# Reading a nanobody interface with an acyl carrier protein

The binder covers a helix and neighboring loops on an acyl carrier protein from Actinomycetes, a surface that mixes leucines and valines with many acidic side chains and a lysine. All structures and binding effects here are computed, and would need experiments to confirm them.

Target sequence: MSTDMGTDVGTDVLKDIVGMLVDVVGEDFLLDLDVGLDTTFNEDLALESIEFVALAEKLQRRYGERVEFAAFIAGMDLDQIMRMTVGDLVRHVESRLRPAGL

Starting nanobody: QVQLVESGGGLVQAGGSLRLSCGASGTSLSDSVLGWYRQASGKQRELVASIGTDGSTRYADSVKGRFTISRDNAKNTVYLQMNSLKPEDTAVYYCKAMIRLPGGFRNYWGQGTQVTVSS

A model of the two together, with the target as the first chain:
């Protein structure tokens, strides 16, 4: 399932992450909330720590260990974690999926 | 520009079946989270069934085993097959889609279709 297309790869990371969010928080919570790249996990989605762990596990299962989610979080200070957006996660995952030299 | 339109509602006797359809125009449903909600007179709207982008489904406990959500991406349509209908299933049924657009996902609702189950 690999792709050699740069920014137009067949993987829609935002779609994957939104699907994972629906699984973690439920459709009712997302009922009136549009989800975009600036949507925050803490303020907008009100993700609790256990739900964030569940999201991390879904990411590992979907994309494998090359996503390096633990390293991504370890590189953030507390303020950055509290303000993390869906877009931050999308960009991280995309960078880990991009082939070397592309 | 995006429009969701429900159809298939009506009057049916208890124990009967109906199939609701929700078609979309102005966008593709293939990357969407889709659901059916219902609102009985004087009650709050409640989730009935949903189907995710990966095809996973969820059902309210009150309809499990009787209702089935499905999607047909080629027809740009989501369905709710309702079997073994009960008077308490009487409600306006709404299609809801969380649609993939440039820049994010947006929520859209249909206008609703009435389902009335007579005893």
């Amino acid at each position: 399932m690999s792709t050699d297309m740069g920014t137009d790869v067949g993987t829609d990371v935002l779609k994957d992450i939104v699907g994972m969010l629906v699984d973690v928080v439920g459709e009712d919570f997302l009922l009136d909330l549009d989800v975009g790249l600036d949507t925050t996990f803490n303020e907008d989605l009100a993700l609790e720590s256990i739900e964030f762990v569940a999201l991390a596990e879904k990411l590992q299962r979907r994309y494998g260990e090359r996503v390096e989610f633990a390293a991504f979080i370890a590189g953030m200070d507390l303020d950055q974690i509290m303000r993390m957006t869906v877009g931050d996660l999308v960009r991280h995952v995309e960078s880990r999926l991009r082939p070397a030299g592309l | 520009q995006v429009q969701l339109v429900e159809s298939g509602g009506g009057l049916v006797q208890a124990g009967g079946s109906l199939r609701l359809s929700c078609g979309a125009s102005g966008t593709s449903l293939s990357d969407s989270v889709l659901g059916w909600y219902r609102q009985a007179s004087g009650k709050q709207r409640e989730l009935v069934a949903s189907i995710g982008t990966d095809g996973s489904t969820r059902y309210a406990d009150s309809v499990k085993g009787r209702f089935t959500i499905s999607r047909d991406n080629a027809k740009n349509t989501v369905y709710l097959q309702m079997n073994s209908l009960k008077p308490e299933d009487t409600a306006v049924y709404y299609c809801k889609a969380m649609i993939r657009l440039p820049g994010g996902f947006r929520n859209y609702w249909g206008q609703g279709t009435q389902v009335t189950v007579s005893s």

Numbering runs sequentially along each chain and follows no antibody scheme. The nanobody's binding loops are CDR1, CDR2 and CDR3. Each candidate mutates the running best, initially the starting nanobody.

## Candidate 1

Note on R58Y, R100P and N107L: predicted binding drops sharply. In the binder's CDR3, Arg100 forms a salt bridge with target Asp12, while Asn107 hydrogen-bonds to the backbone of target Leu30 and Leu33. Proline carries no charge, and leucine's side chain makes no hydrogen bonds. Arg58, in CDR2, only grazes the target. The variant cannot be placed reliably, so its own contacts are unknown.

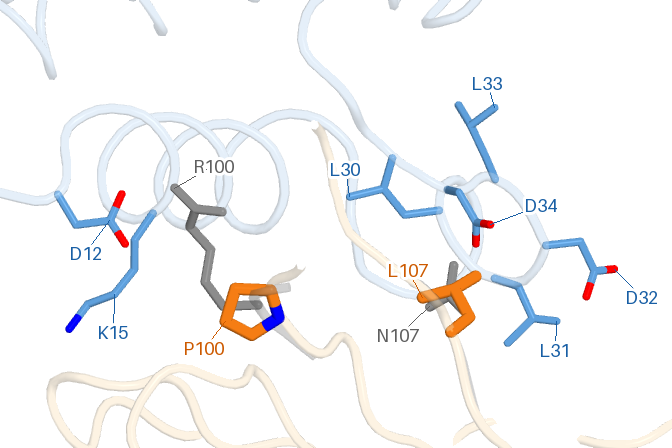
N107L and R100P are overlaid on the earlier pose near target Asp12 and Leu30 to Asp34, with old side chains gray, new ones orange and target residues blue. Each close-up shows one of several predicted models, with close polar atoms joined by dashes; the text follows the consensus of the predictions, so the two can differ.

## Candidate 2

Relative to the running best, T53Y with F105W is predicted to weaken the association greatly. Binder Thr53, in CDR2, rests against target Lys15. Binder Phe105, in CDR3, nestles against target Leu14, Lys15 and Val18 and shares a backbone hydrogen bond with Val35. Both replacements are larger, so crowding is plausible, though no dependable pose emerges to show it.

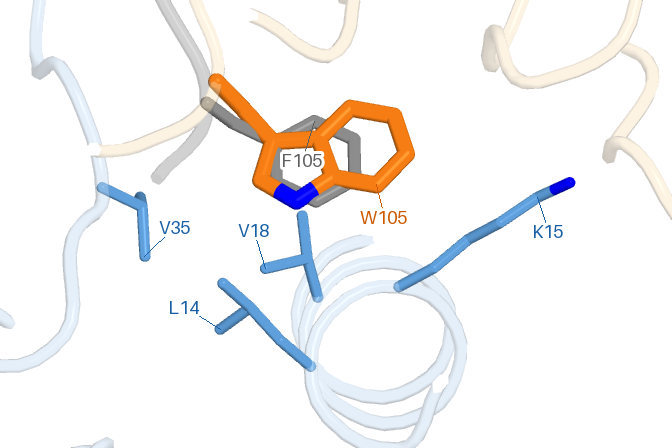
F105W is shown with target Leu14, Lys15, Val18 and Val35.

## Candidate 3

In our computational screen, R100N with G103V is predicted to weaken binding substantially. Asparagine cannot reproduce the salt bridge from binder Arg100 to target Asp12. Binder Gly103 only brushes the target, but a branched valine could restrict how CDR3 bends. Either might explain why the placement becomes uncertain.

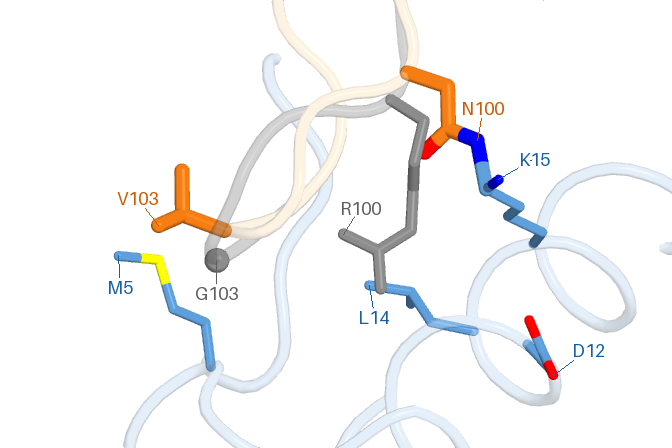
R100N and G103V are shown near target Asp12, Leu14 and Lys15.

## Candidate 4

R100H and F105R vs. the running best: much weaker by prediction, with no trustworthy pose. Histidine is shorter than arginine and mostly neutral, a poor substitute opposite target Asp12. Arginine at binder position 105 brings positive charge to where a ring meets target Leu14, Val18 and the positive Lys15.

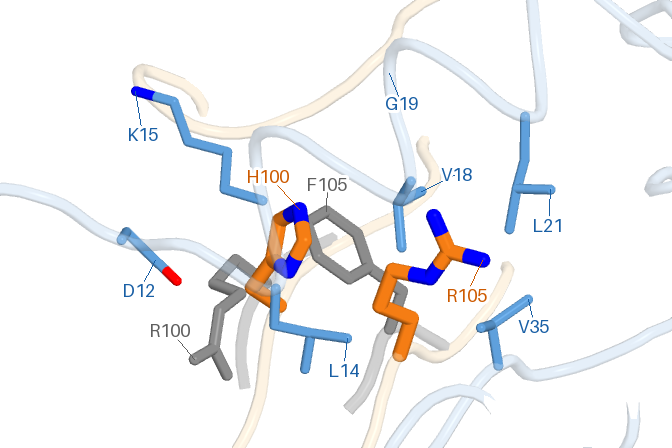
F105R and R100H are overlaid on the earlier pose beside target Asp12, Leu14, Lys15 and Val18.

## Candidate 5

Binding-wise, the R100H, F105S and N107Y variant is predicted to be severely impaired. It gives up the binder's charge facing target Asp12, the ring against the helix, and the small amide that bonds to the target loop. With three contacts disturbed and no credible pose, we cannot apportion the loss.

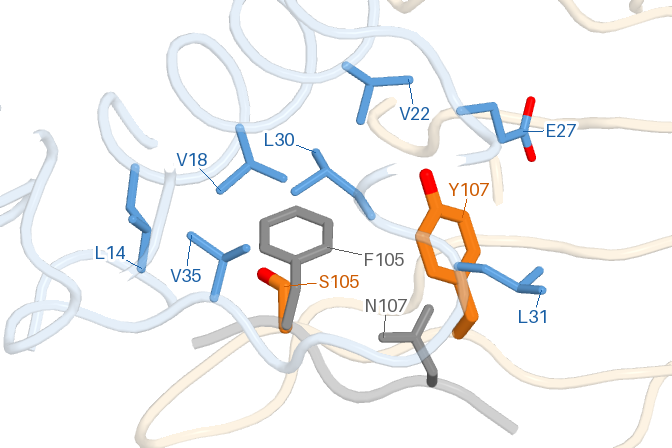
N107Y and F105S are shown with target Leu14, Val18, Leu30, Leu31 and Val35.

## Candidate 6

Note on S50R and N107S: computed binding falls steeply. Binder Ser50, in CDR2, hydrogen-bonds to target Glu27. Arginine would complement that charge but may not fit, and serine at binder position 107 may be too short to reach the backbone as asparagine does. The complex is too uncertain to check either idea.

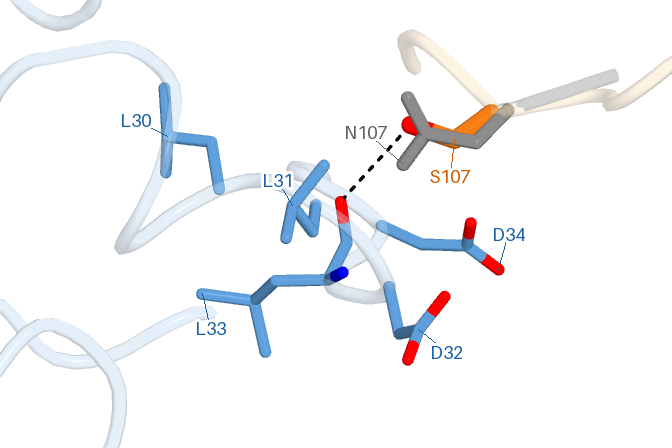
N107S is shown beside the target loop from Leu30 to Asp34.

## Candidate 7

Relative to the running best, D31N, S50E and R100E are predicted to weaken the association markedly, leaving the pose unresolved. D31N neutralizes the CDR1 side chain that pairs with target Lys15. The new glutamates occupy positions facing target Glu27 and Asp12, where repulsion is likely.

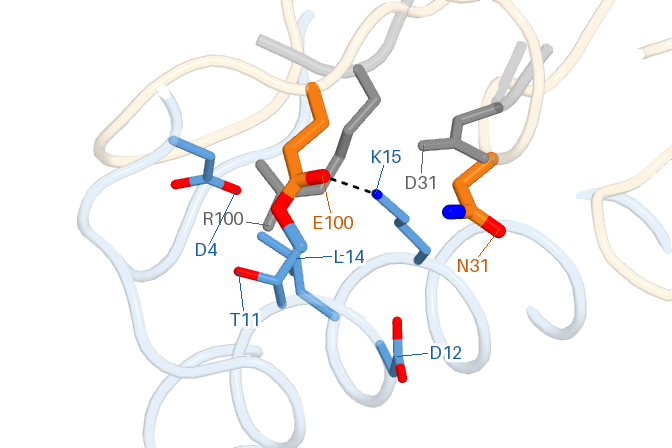
R100E and D31N are shown near target Asp12, Leu14 and Lys15.

## Candidate 8

In our computational screen, S50M with T53K is predicted to weaken binding heavily, without a convincing pose. Methionine lacks the hydroxyl that binder Ser50 offers target Glu27, and the new lysine would face target Lys15. All three replacements for Ser50 are larger, hinting at limited room, though none comes alone.

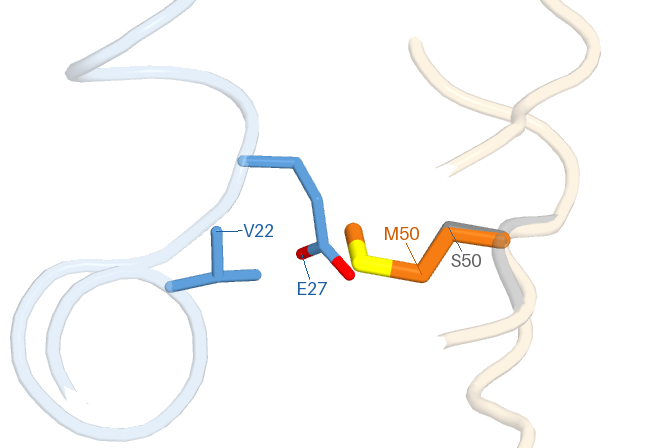
S50M is overlaid on the earlier pose beside target Val22 and Glu27.

## Candidate 9

L101V and G104R vs. the running best: stronger by prediction. Binder Gly104 only skims the target, whereas Arg104 lies against target Gly36 and forms a salt bridge with Asp38. Binder Gly103 also gains a backbone hydrogen bond with target Leu37. Position 101 makes no lasting contact as leucine or valine, so the arginine is the likelier contributor, though it is not isolated. Both mutations carry forward.

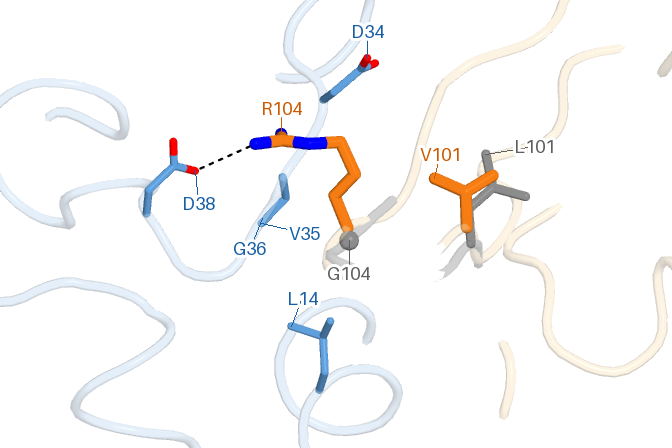
G104R and L101V are shown near target Asp34, Gly36 and Asp38.

## Candidate 10

Binding-wise, the R58K and R104Y variant is predicted to be essentially unchanged. Binder Lys58 forms a salt bridge with target Asp23, whose backbone Arg58 hydrogen-bonds to. Binder Tyr104 gives up the Asp38 salt bridge but lies along target Asp34, Val35 and Gly36. A hydrogen bond to the backbone of target Leu30 passes from binder Asn107 to Lys96. These trades may cancel, and the running best stays.

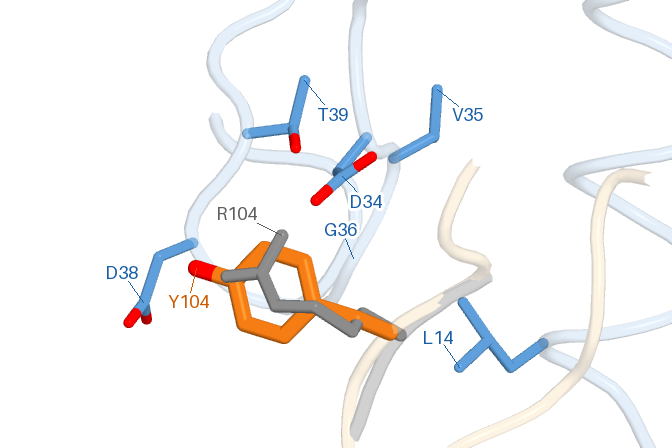
R104Y is shown with target Asp34, Val35, Gly36 and Asp38.

## Candidate 11

Note on D31E and R104Y: predicted binding stays about level. Binder Glu31 still touches target Lys15 but loses the salt bridge and approaches the like-charged Asp12. Binder Tyr104 again covers the loop, now hydrogen-bonding to target Asp38. Elsewhere, binder Leu47 meets target Glu27, while Asn107 loses its bond to target Leu30. Neither mutation is kept.

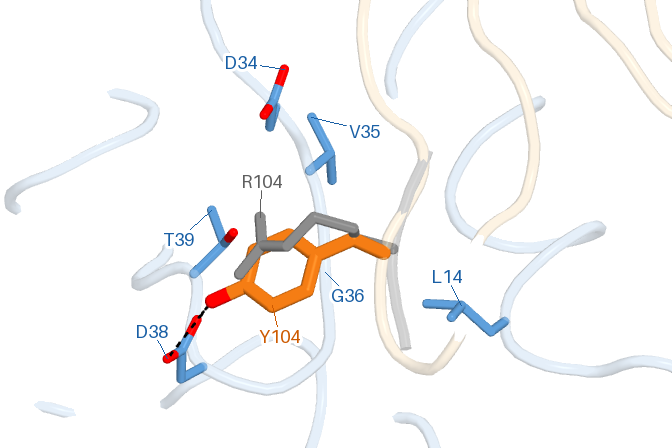
R104Y is shown beside target Asp34 to Gly36, Asp38 and Thr39.

## Candidate 12

Relative to the running best, G52R with T53D is predicted to strengthen the association. Binder Gly52 has no persistent contact, but Arg52 forms a salt bridge with target Asp23 and hydrogen-bonds to the backbone of Gly19. Binder Asp53 turns a simple contact with target Lys15 into a salt bridge. CDR2 now matches both charges on the helix, a plausible source of the gain. Both mutations carry forward.

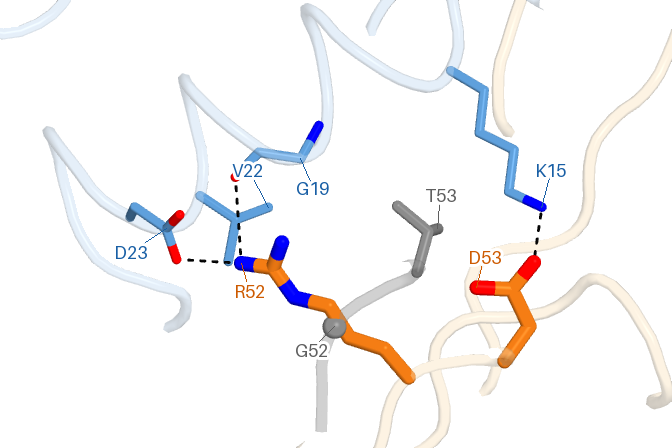
G52R and T53D are shown with target Lys15, Gly19, Val22 and Asp23.

## Candidate 13

In our computational screen, K96P, G103P and R106I are predicted to weaken binding drastically. In the binder's CDR3, Lys96 touches target Leu31, Gly103 bonds backbone to backbone with target Leu37, and Arg106 lies against target Asp34. Prolines restrict the backbone and lack its hydrogen-bond donor, while isoleucine cannot complement an acid. A distorted loop could explain the lack of a reliable pose.

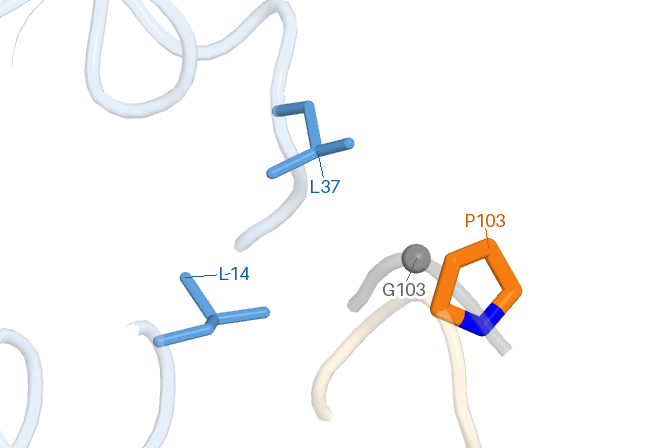
G103P is shown with target Leu14 and Leu37.

## Candidate 14

R104Y and N107F vs. the running best: far weaker by prediction, with the placement in doubt. Tyr104 is tolerated in candidates 10 and 11, so suspicion falls on Phe107. Its ring cannot make the side-chain hydrogen bonds that binder Asn107 offers the target around Leu33 and Asp34.

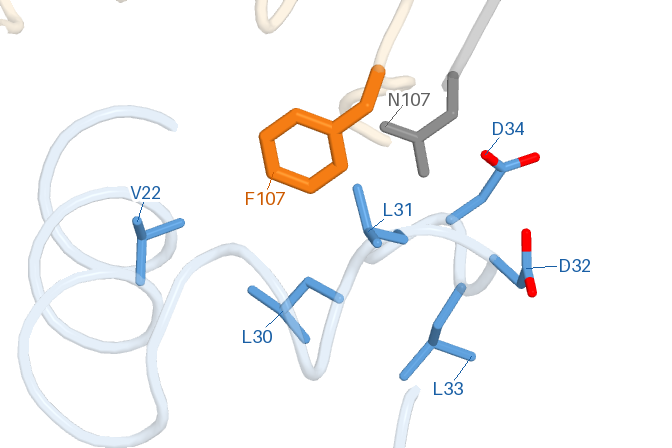
N107F is shown with target Val22 and Leu30 to Asp34.

## Candidate 15

Binding-wise, the R52G and R104Y variant is predicted to be badly impaired. Binder Gly52 loses arginine's contacts with target Gly19 and Asp23, while Tyr104 hydrogen-bonds to target Asp38 and touches Val35 and Gly36. Target Glu27 loses a salt bridge with binder Arg58 but gains a hydrogen bond from Tyr37. Given the earlier tolerance of Tyr104, removing Arg52 is the probable cause.

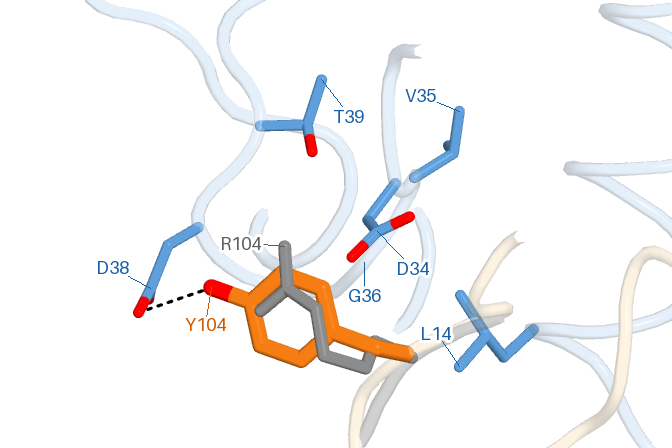
R104Y is shown near target Val35, Gly36 and Asp38.

## Candidate 16

Note on R58K, P102D and N107D: predicted binding goes up. Binder Lys58 preserves the salt bridge with target Glu27, and position 102 has no sustained contact before or after. Binder Asp107 sits against target Asp32 and Leu33, making two hydrogen bonds to the Leu33 backbone but losing asparagine's bonds to Asp34.

Target Asp34 now pairs with binder Arg104, and binder Met98 gains contact with target Val18 and Leu33. Binder Arg100 and Gly103 lose their links to target Leu14 and Leu37, respectively. Aspartate keeps asparagine's shape, which may suit this loop despite the nearby acids, but the contacts single out no cause. All three mutations carry forward.

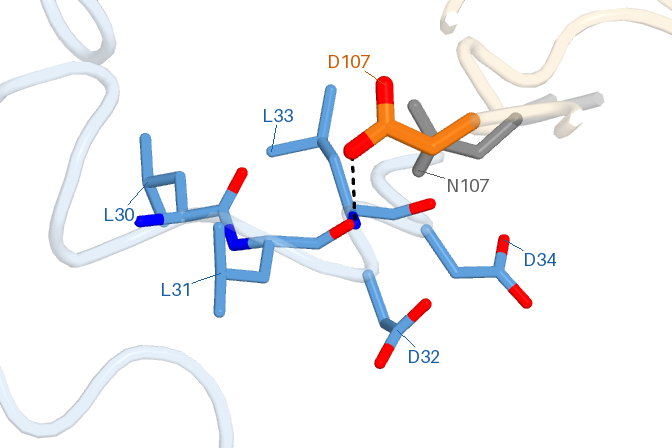
N107D is shown with the target loop from Leu30 to Asp34.

## Candidate 17

Relative to the running best, R52W with R106I is predicted to weaken the association considerably, and no secure pose remains. Binder Arg52 touches target Val22 and pairs with Asp23, while binder Arg106 pairs with target Asp34. Two neutral, hydrophobic replacements forfeit both salt bridges, which probably explains the decline.

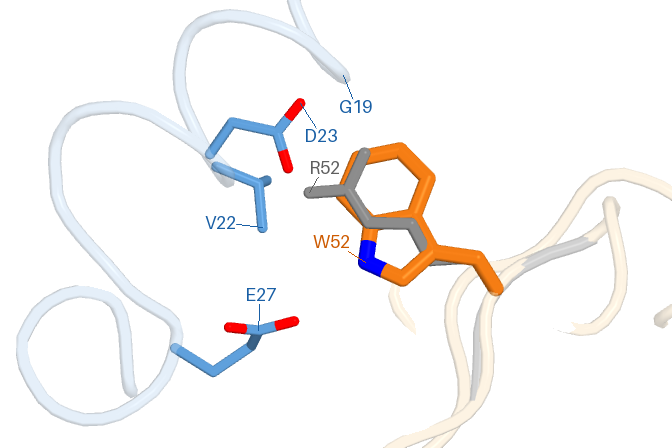
R52W is overlaid on the earlier pose beside target Gly19, Val22, Asp23 and Glu27.

## What this target asks of a binder

The best design is candidate 16, carrying G52R, T53D, R58K, L101V, P102D, G104R and N107D. Its predicted binding is far better than the starting nanobody's, although confidence in the modelled interface is moderate.

Final nanobody: QVQLVESGGGLVQAGGSLRLSCGASGTSLSDSVLGWYRQASGKQRELVASIRDDGSTKYADSVKGRFTISRDNAKNTVYLQMNSLKPEDTAVYYCKAMIRVDGRFRDYWGQGTQVTVSS

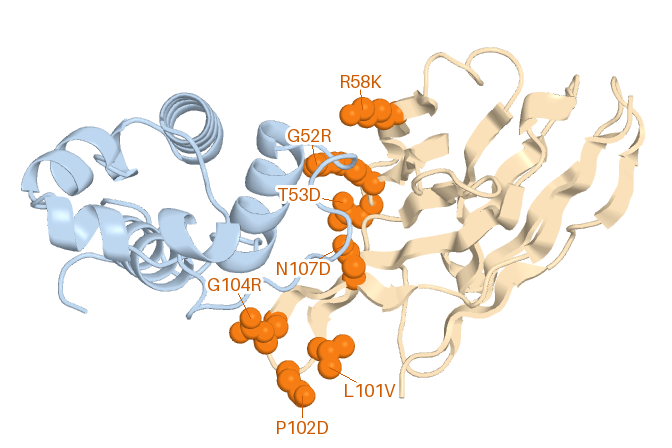
The final complex shows the target in pale blue and the binder in pale orange, with side chains that differ from the start as orange spheres.

The predictions favor a hydrophobic center surrounded by matched charges. Binder Phe105 and Met98 cover target Leu14, Val18 and Leu33, while framework residues Tyr37 and Trp109 meet target Leu31. Around them, binder Arg100 faces target Asp12, Arg52 faces Asp23, Lys58 faces Glu27, and Arg104 and Arg106 serve Asp34 and Asp38. Target Lys15 takes the binder's Asp31 and Asp53.

They also favor small polar side chains: serine at binder position 50 for target Glu27, and aspartate or asparagine at 107 for the loop backbone. Position 104 appears to tolerate tyrosine. The changes to avoid are removing the arginines at 52, 100 or 106, replacing Phe105, enlarging 50 or 107, and introducing prolines into CDR3. Because mutations always come in groups, each of these preferences remains an inference.